User: My starting design is an 89-residue minibinder against a small secreted protein from leotiomyceta.

Target: MQPTHIVTALACFAGFSSAAKRKANEYKSGDCSGALNYGHHSDFLGDVTMDDSSNSVYLANTNVQSNWEFWDGKTRNGGSCGGVKLGLAPHMECNNLNDAYPGKRVRCVRFVD

Starting design: PPPPPSPEQRRLNEYVDTMDAMMRQIRAMLAQLTPEQVDALAQLMRQLEAMLDAAPPRLRHEVRSIRRALRKARRRFRRWLRRHGLPPQ

Predicted complex (target, then binder):
């Protein structure tokens, strides 16, 4: 019905808001090299489930007071974090999903403010 | 610097950027809401809901998060309307 009005107003805002967002970018490699497997970014990201084919994730925060939590379970792909909270992301960089916690796989990451 | 996103990922990022901008505008309007802005805010909330409903399945995490933020904003809006003696939207 009203796509013309939405597009005009939103184009201005979208162009200015594309930088510096919460980010959880998944990679098939163990070191965030190569092509992105799945990219997730939004000012409002909360829980991001890790695809079973992903082996690393790049996590970005927008300020020093916020963190990402690592969880070993997920309710389903595209759902929520479950299982055991493994810890906070100690690095604001690439994280190997299979090696960060010995004997555990990170299956979900949660943004915490 | 990270490698550039694929064309598909770029389109998904742009869709999210639009939804994020709408949600941020809704929050900004609620912070300084006046009675003459009520219809515009209600319209913007409906437009964001429509985008959330139409979003590609690969954006389900973003949609879930933004929909949660929108529900909170709708509760704030309803409370504001009651406090100002205005009909619900």
């Amino acid at each position: 019905m009203q796509p013309t009005h939405i597009v005009t107003a939103l184009a201005c805002f979208a162009g200015f808001s594309s930088a510096a967002k919460r980010k959880a970018n998944e990679y098939k490699s163990g070191d965030c090299s190569g092509a992105l497997n799945y990219g997730h970014h939004s000012d409002f990201l909360g829980d991001v489930t890790m695809d079973d084919s992903s082996n690393s994730v790049y996590l970005a925060n927008t300020n020093v007071q916020s963190n990402w939590e690592f969880w070993d379970g997920k309710t389903r792909n595209g759902g929520s974090c479950g299982g055991v909270k493994l810890g906070l992301a100690p690095h604001m960089e690439c994280n190997n999903l299979n090696d960060a916690y010995p004997g555990k796989r990170v299956r979900c990451v949660r943004f915490v403010d | 610097p990270p490698p550039p996103p694929s064309p598909e990922q770029r389109r998904l990022n742009e869709y999210v950027d639009t939804m994020d901008a709408m949600m941020r505008q809704i929050r900004a309007m609620l912070a300084q809401l006046t009675p003459e802005q009520v219809d515009a805010l209600a319209q913007l909330m409906r437009q964001l809901e429509a985008m959330l409903d139409a979003a590609p399945p690969r954006l389900r995490h973003e949609v879930r998060s933004i929909r949660r933020a929108l529900r909170k904003a709708r509760r704030r809006f309803r409370r504001w309307l009651r406090r100002h003696g205005l009909p619900p939207q």

How does it sit?

Expert: All structures and outcomes here are computed, and none comes from an experiment. Binder helix 1 runs along target G39 to F44, with its D17 and D20 forming salt bridges to target K21. Helix 3 meets target H40 to T49 and the G78 to S80 loop. Both helices gather around the aromatic ring of target F44.

User: What does V16->G do?

Expert: Predicted affinity falls. V16 in helix 1 rests against target H41 and S42, while glycine has no side chain to fill that space and may also loosen the helix. The starting design remains the parent sequence.

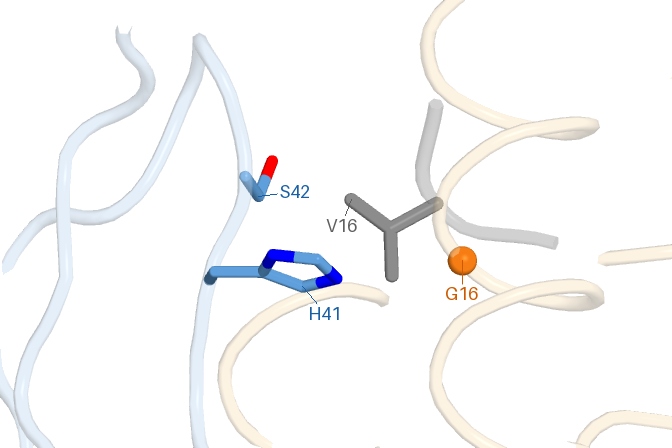
V16->G beside target H41 and S42, with the old side chain gray, the new residue orange and the target blue. Each close-up shows one of several predicted models, with close polar atoms joined by dashes; the text follows the consensus of the predictions, so the two can differ.

User: And A21->E + R60->E + R64->I?

Expert: The calculation strongly disfavors it. Position 21 loses its contact with target F13. In helix 3, E60 and I64 only graze the target loop around G78, and the hydrogen bond from R64 to target S80 disappears. Any of the three swaps could contribute.

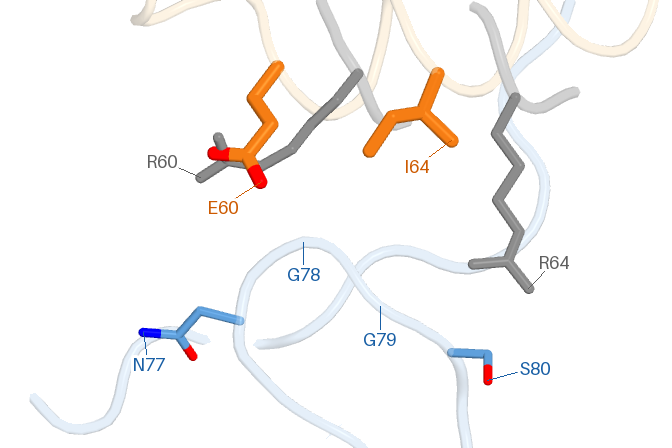
R64->I and R60->E near target N77 to S80.

User: How about R64->L + I66->M?

Expert: This pair is expected to hurt. M66 touches target F44 as isoleucine does, but leucine cannot replace the hydrogen bond to target S80. Binder E62 and S65 also lose bonds to the target backbone, so the cost may lie in polar contacts.

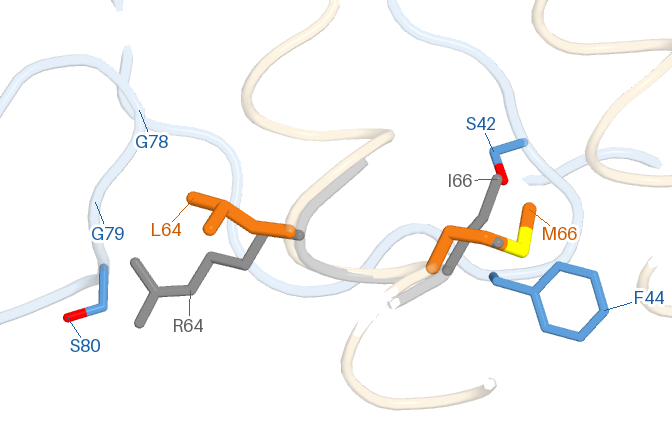
R64->L + I66->M with target S42, F44 and G78 to S80.

User: What happens with H61->N?

Expert: Predicted affinity rises, and this design becomes the parent sequence. Asparagine keeps histidine's hydrogen bonding to target T49 and its contact with V48, while trading target G78 for H40. Neighboring binder E62 now bonds to target H40 instead of the H41 backbone. The smaller amide may fit these strands better.

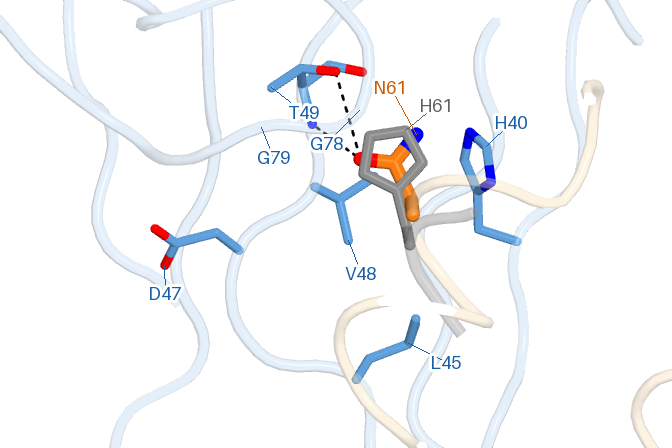
H61->N among target residues including H40, V48, T49 and G78.

User: What about V16->I + D17->T + D20->Y?

Expert: It is predicted to be very damaging. The two helix 1 aspartates pair with target K21, and D20 also hydrogen-bonds to target S42 and the D43 backbone. Removing both charges is a plausible cause, but the variant cannot be placed reliably, so its contacts are unknown.

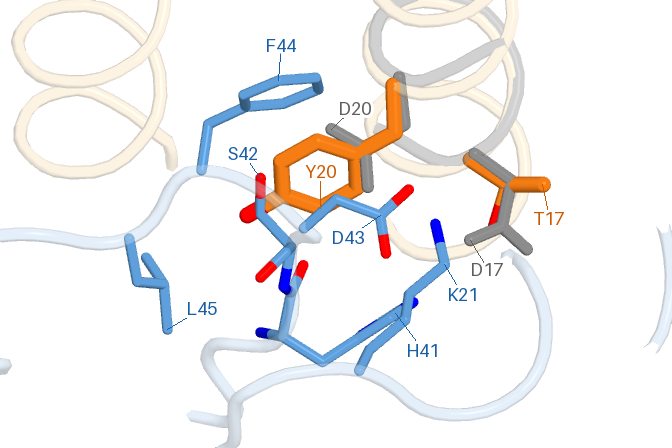
D20->Y and D17->T overlaid on the parent's pose, near target K21 and H41 to L45.

User: And E62->T?

Expert: Predicted affinity falls sharply. E62 in helix 3 lies against target H40 and hydrogen-bonds to it, whereas threonine touches target L45 instead. The shorter, neutral side chain probably cannot reach the histidine.

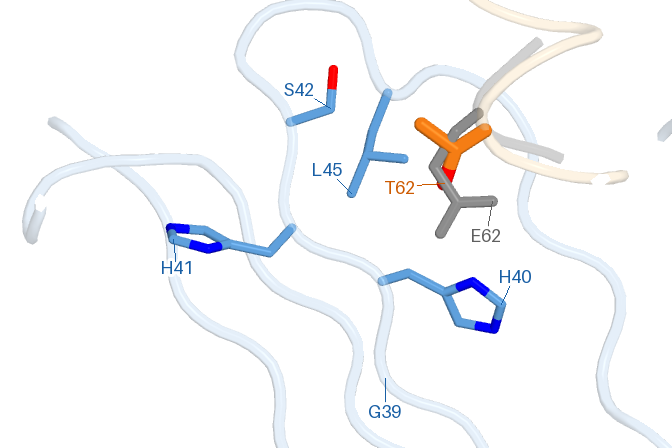
E62->T with target G39 to S42 and L45.

User: How does R60->S fare?

Expert: The calculation disfavors it. Arginine lies along target N77 and G78, while serine finds no lasting partner. Binder R64 gains a bond to the target G79 backbone, but that apparently does not make up for the lost reach.

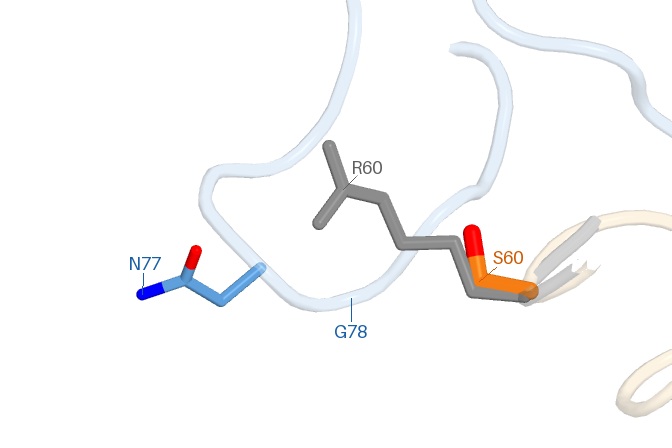
R60->S beside target N77 and G78.

User: What of N13->D + I66->E?

Expert: Together they are expected to hurt badly. In the parent, N13 hydrogen-bonds to target H41 and I66 sits against target F44. No trustworthy arrangement emerges for the variant. A charge in place of nonpolar packing could be costly, though this design cannot separate the swaps.

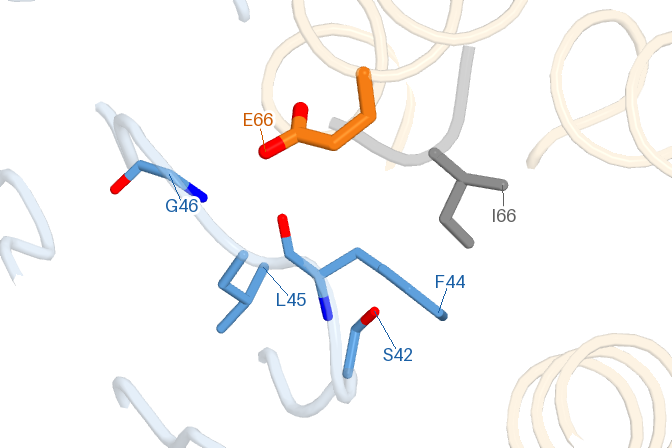
I66->E overlaid on the parent's pose, near target S42 and F44 to G46.

User: And S65->D?

Expert: Predicted affinity drops steeply. Like serine, aspartate touches target L45 and bonds to the G46 backbone, so its own contacts do not explain the result. Binder R58 loses target N37 and Y38, and binder N61 loses target V48, suggesting that extra size or charge disturbs the wider fit.

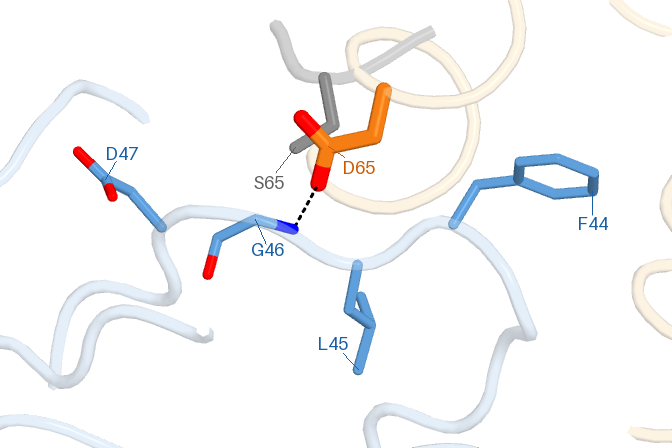
S65->D against target F44 to D47.

User: What does Q9->I + S65->H do?

Expert: It is heavily disfavored by the calculation. H65 adds contacts with target F44 and D47, but I9 in helix 1 loses glutamine's hydrogen bond to the target G39 backbone and only brushes L36. Either that loss or the bulk at 65 could outweigh the added contacts.

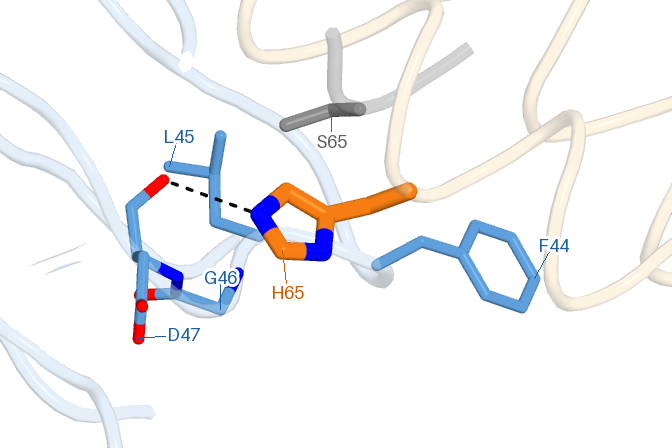
S65->H against target F44 to D47.

User: How about P3->T + D20->L?

Expert: This is predicted to be severely damaging. P3, in the opening loop, hardly meets target G34, while D20 bonds to target K21, S42 and D43. Leucine's side chain cannot make those bonds, so it is the likelier cause, although the variant's placement is too uncertain to show contacts.

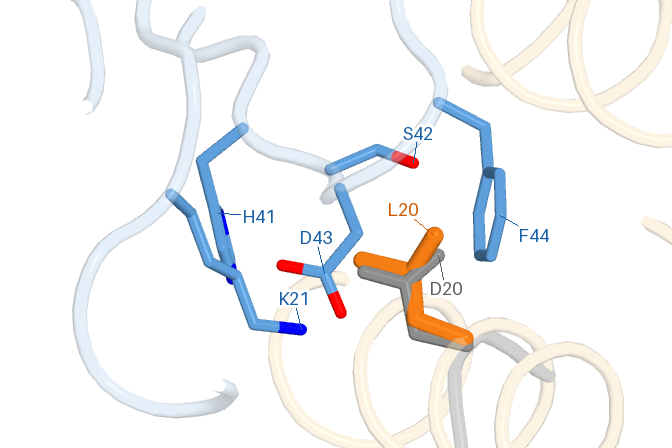
D20->L overlaid on the parent's pose, near target K21 and H41 to F44.

User: And P5->D + R64->N + A69->E?

Expert: The calculation favors it, making it the new parent sequence. R64 sits near the like charge of target R76, whereas neutral N64 avoids this and hydrogen-bonds to the target G79 backbone. E69 keeps alanine's contact with target F44, and D5 skims target L36. Relief of repulsion may help, but no swap is isolated.

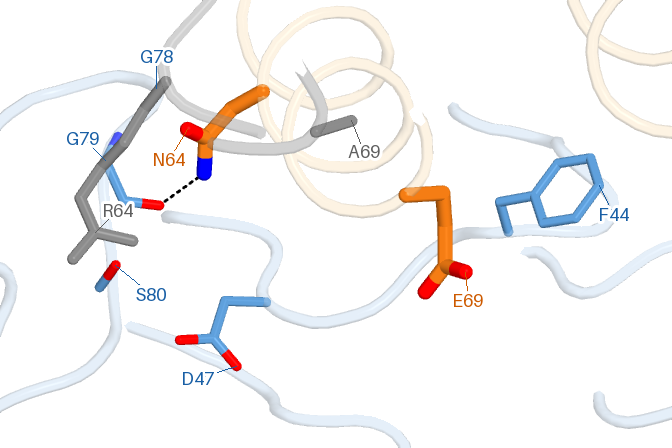
R64->N and A69->E with target F44, D47 and G78 to S80.

User: What happens with D5->L + N13->D?

Expert: The pair is predicted to be advantageous, and both swaps join the parent sequence. The contacts do not show why: L5 still only skims target L36, and D13 bonds to target H41 as asparagine does. The result points toward I66->E as the problem in the earlier pairing, although the parent differs.

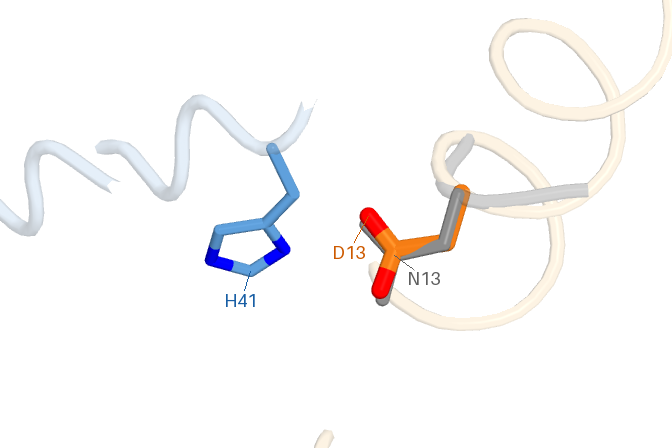
N13->D beside target H41.

User: What about R24->M + N64->S?

Expert: Predicted affinity is essentially unchanged, so the parent sequence stays. M24 in helix 1 gives up the salt bridge to target D43 but lies against target F16, D43 and F44. S64 bonds to the backbone of target G78 instead of G79. The new contacts may roughly offset the old.

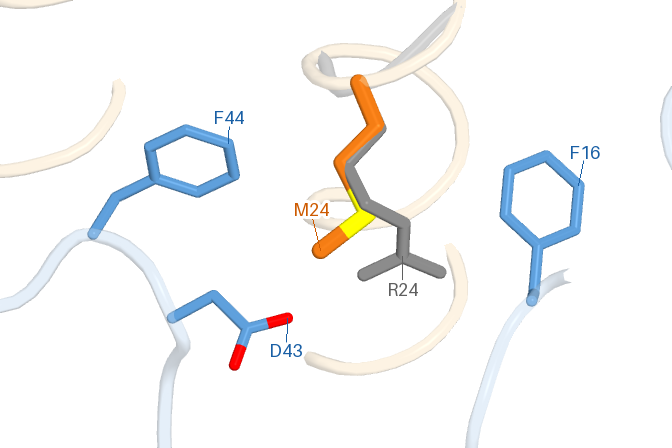
R24->M with target F16, D43 and F44, the parent overlaid on the new pose.

User: And L5->F + D20->E + E69->L?

Expert: This design is expected to hurt considerably. Local contacts do not explain it: F5 gains packing with target L36 and H41, E20 keeps aspartate's hydrogen bonds and adds a salt bridge to target K21, and L69 still meets target F44. Elsewhere some contacts form, while binder R27, R58 and N61 lose ties to target F44, N37 and H40, respectively, which may matter more.

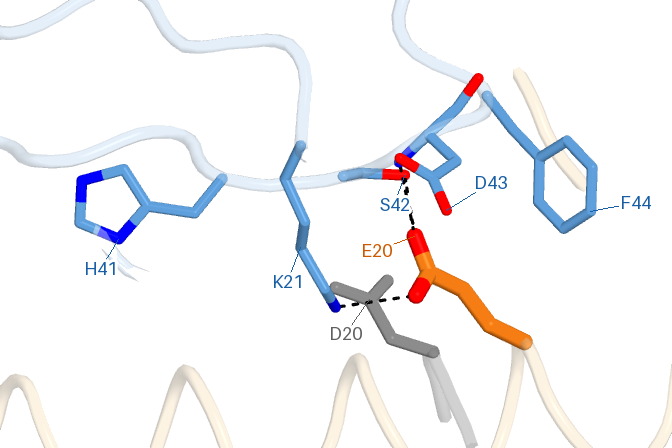
D20->E near target K21 and H41 to F44.

User: How does Q9->S + D17->K fare?

Expert: Predicted affinity falls a long way. Serine loses glutamine's hold on target L36 and G39, and K17 replaces the salt bridge to target K21 with a glancing approach between like charges. The binder also shifts position, perhaps because helix 1 loses both attachments.

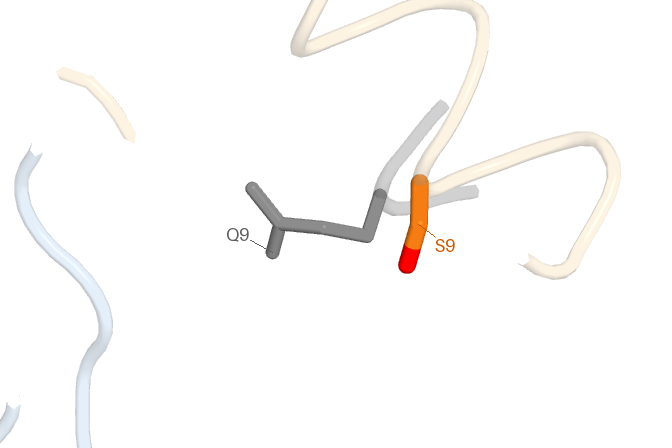
Q9->S with the parent overlaid on the new pose and no target residue near enough to draw.

User: What does Q9->H + D20->S + R60->H do?

Expert: The calculation disfavors it by a wide margin. H9 keeps target L36 but loses the G39 backbone bond. S20 touches only target F44, without aspartate's hydrogen bonds. H60 leaves target N77 and G78 to bond with T49. The lost helix 1 bonds are plausible causes, but the swaps cannot be separated.

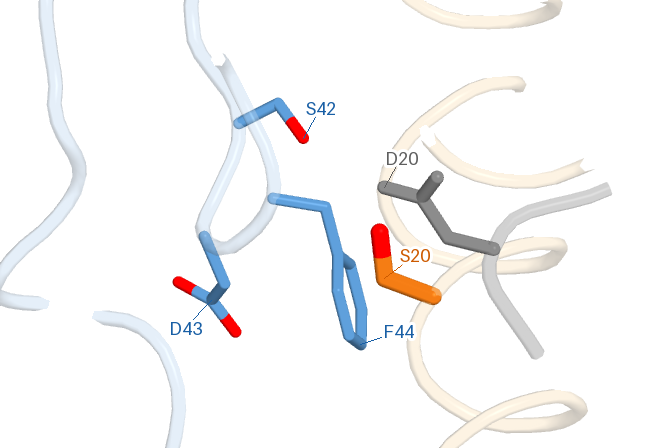
D20->S beside target S42, D43 and F44.

User: Which design is best overall?

Expert: It carries P5->L + N13->D + H61->N + R64->N + A69->E, with a confidently modelled interface and predicted affinity far above the start.

Final design: PPPPLSPEQRRLDEYVDTMDAMMRQIRAMLAQLTPEQVDALAQLMRQLEAMLDAAPPRLRNEVNSIRRELRKARRRFRRWLRRHGLPPQ

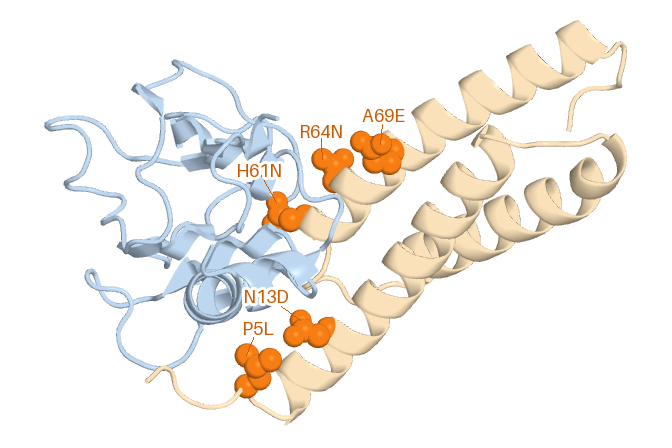
The final complex, with the target pale blue, the binder pale orange and side chains that differ from the start as orange spheres.

User: What does this target want from a binder?

Expert: The predictions favor closely fitted polar side chains along the target's strands, plus packing around target F44, supplied here by binder M23, R24, R27 and E69.

Single swaps give the clearest guidance. They favor asparagine over histidine at 61 against target T49, glutamate over threonine at 62 for target H40, and serine over aspartate at 65 beside target G46. Valine at 16 and the long arginine at 60 both fare better than smaller replacements.

Combined swaps suggest, less firmly, keeping Q9 for the target G39 backbone, D13 for target H41, D17 for target K21 and D20 for target S42 and D43. Position 64 appears to suit a small, neutral hydrogen-bonding residue, and 24 appears to tolerate methionine.

The predictions argue against a positive charge facing target K21, nonpolar residues at 64, and acids at 65 or 66. Every design that replaces D20 is strongly disfavored, even with glutamate, although each also carries other swaps.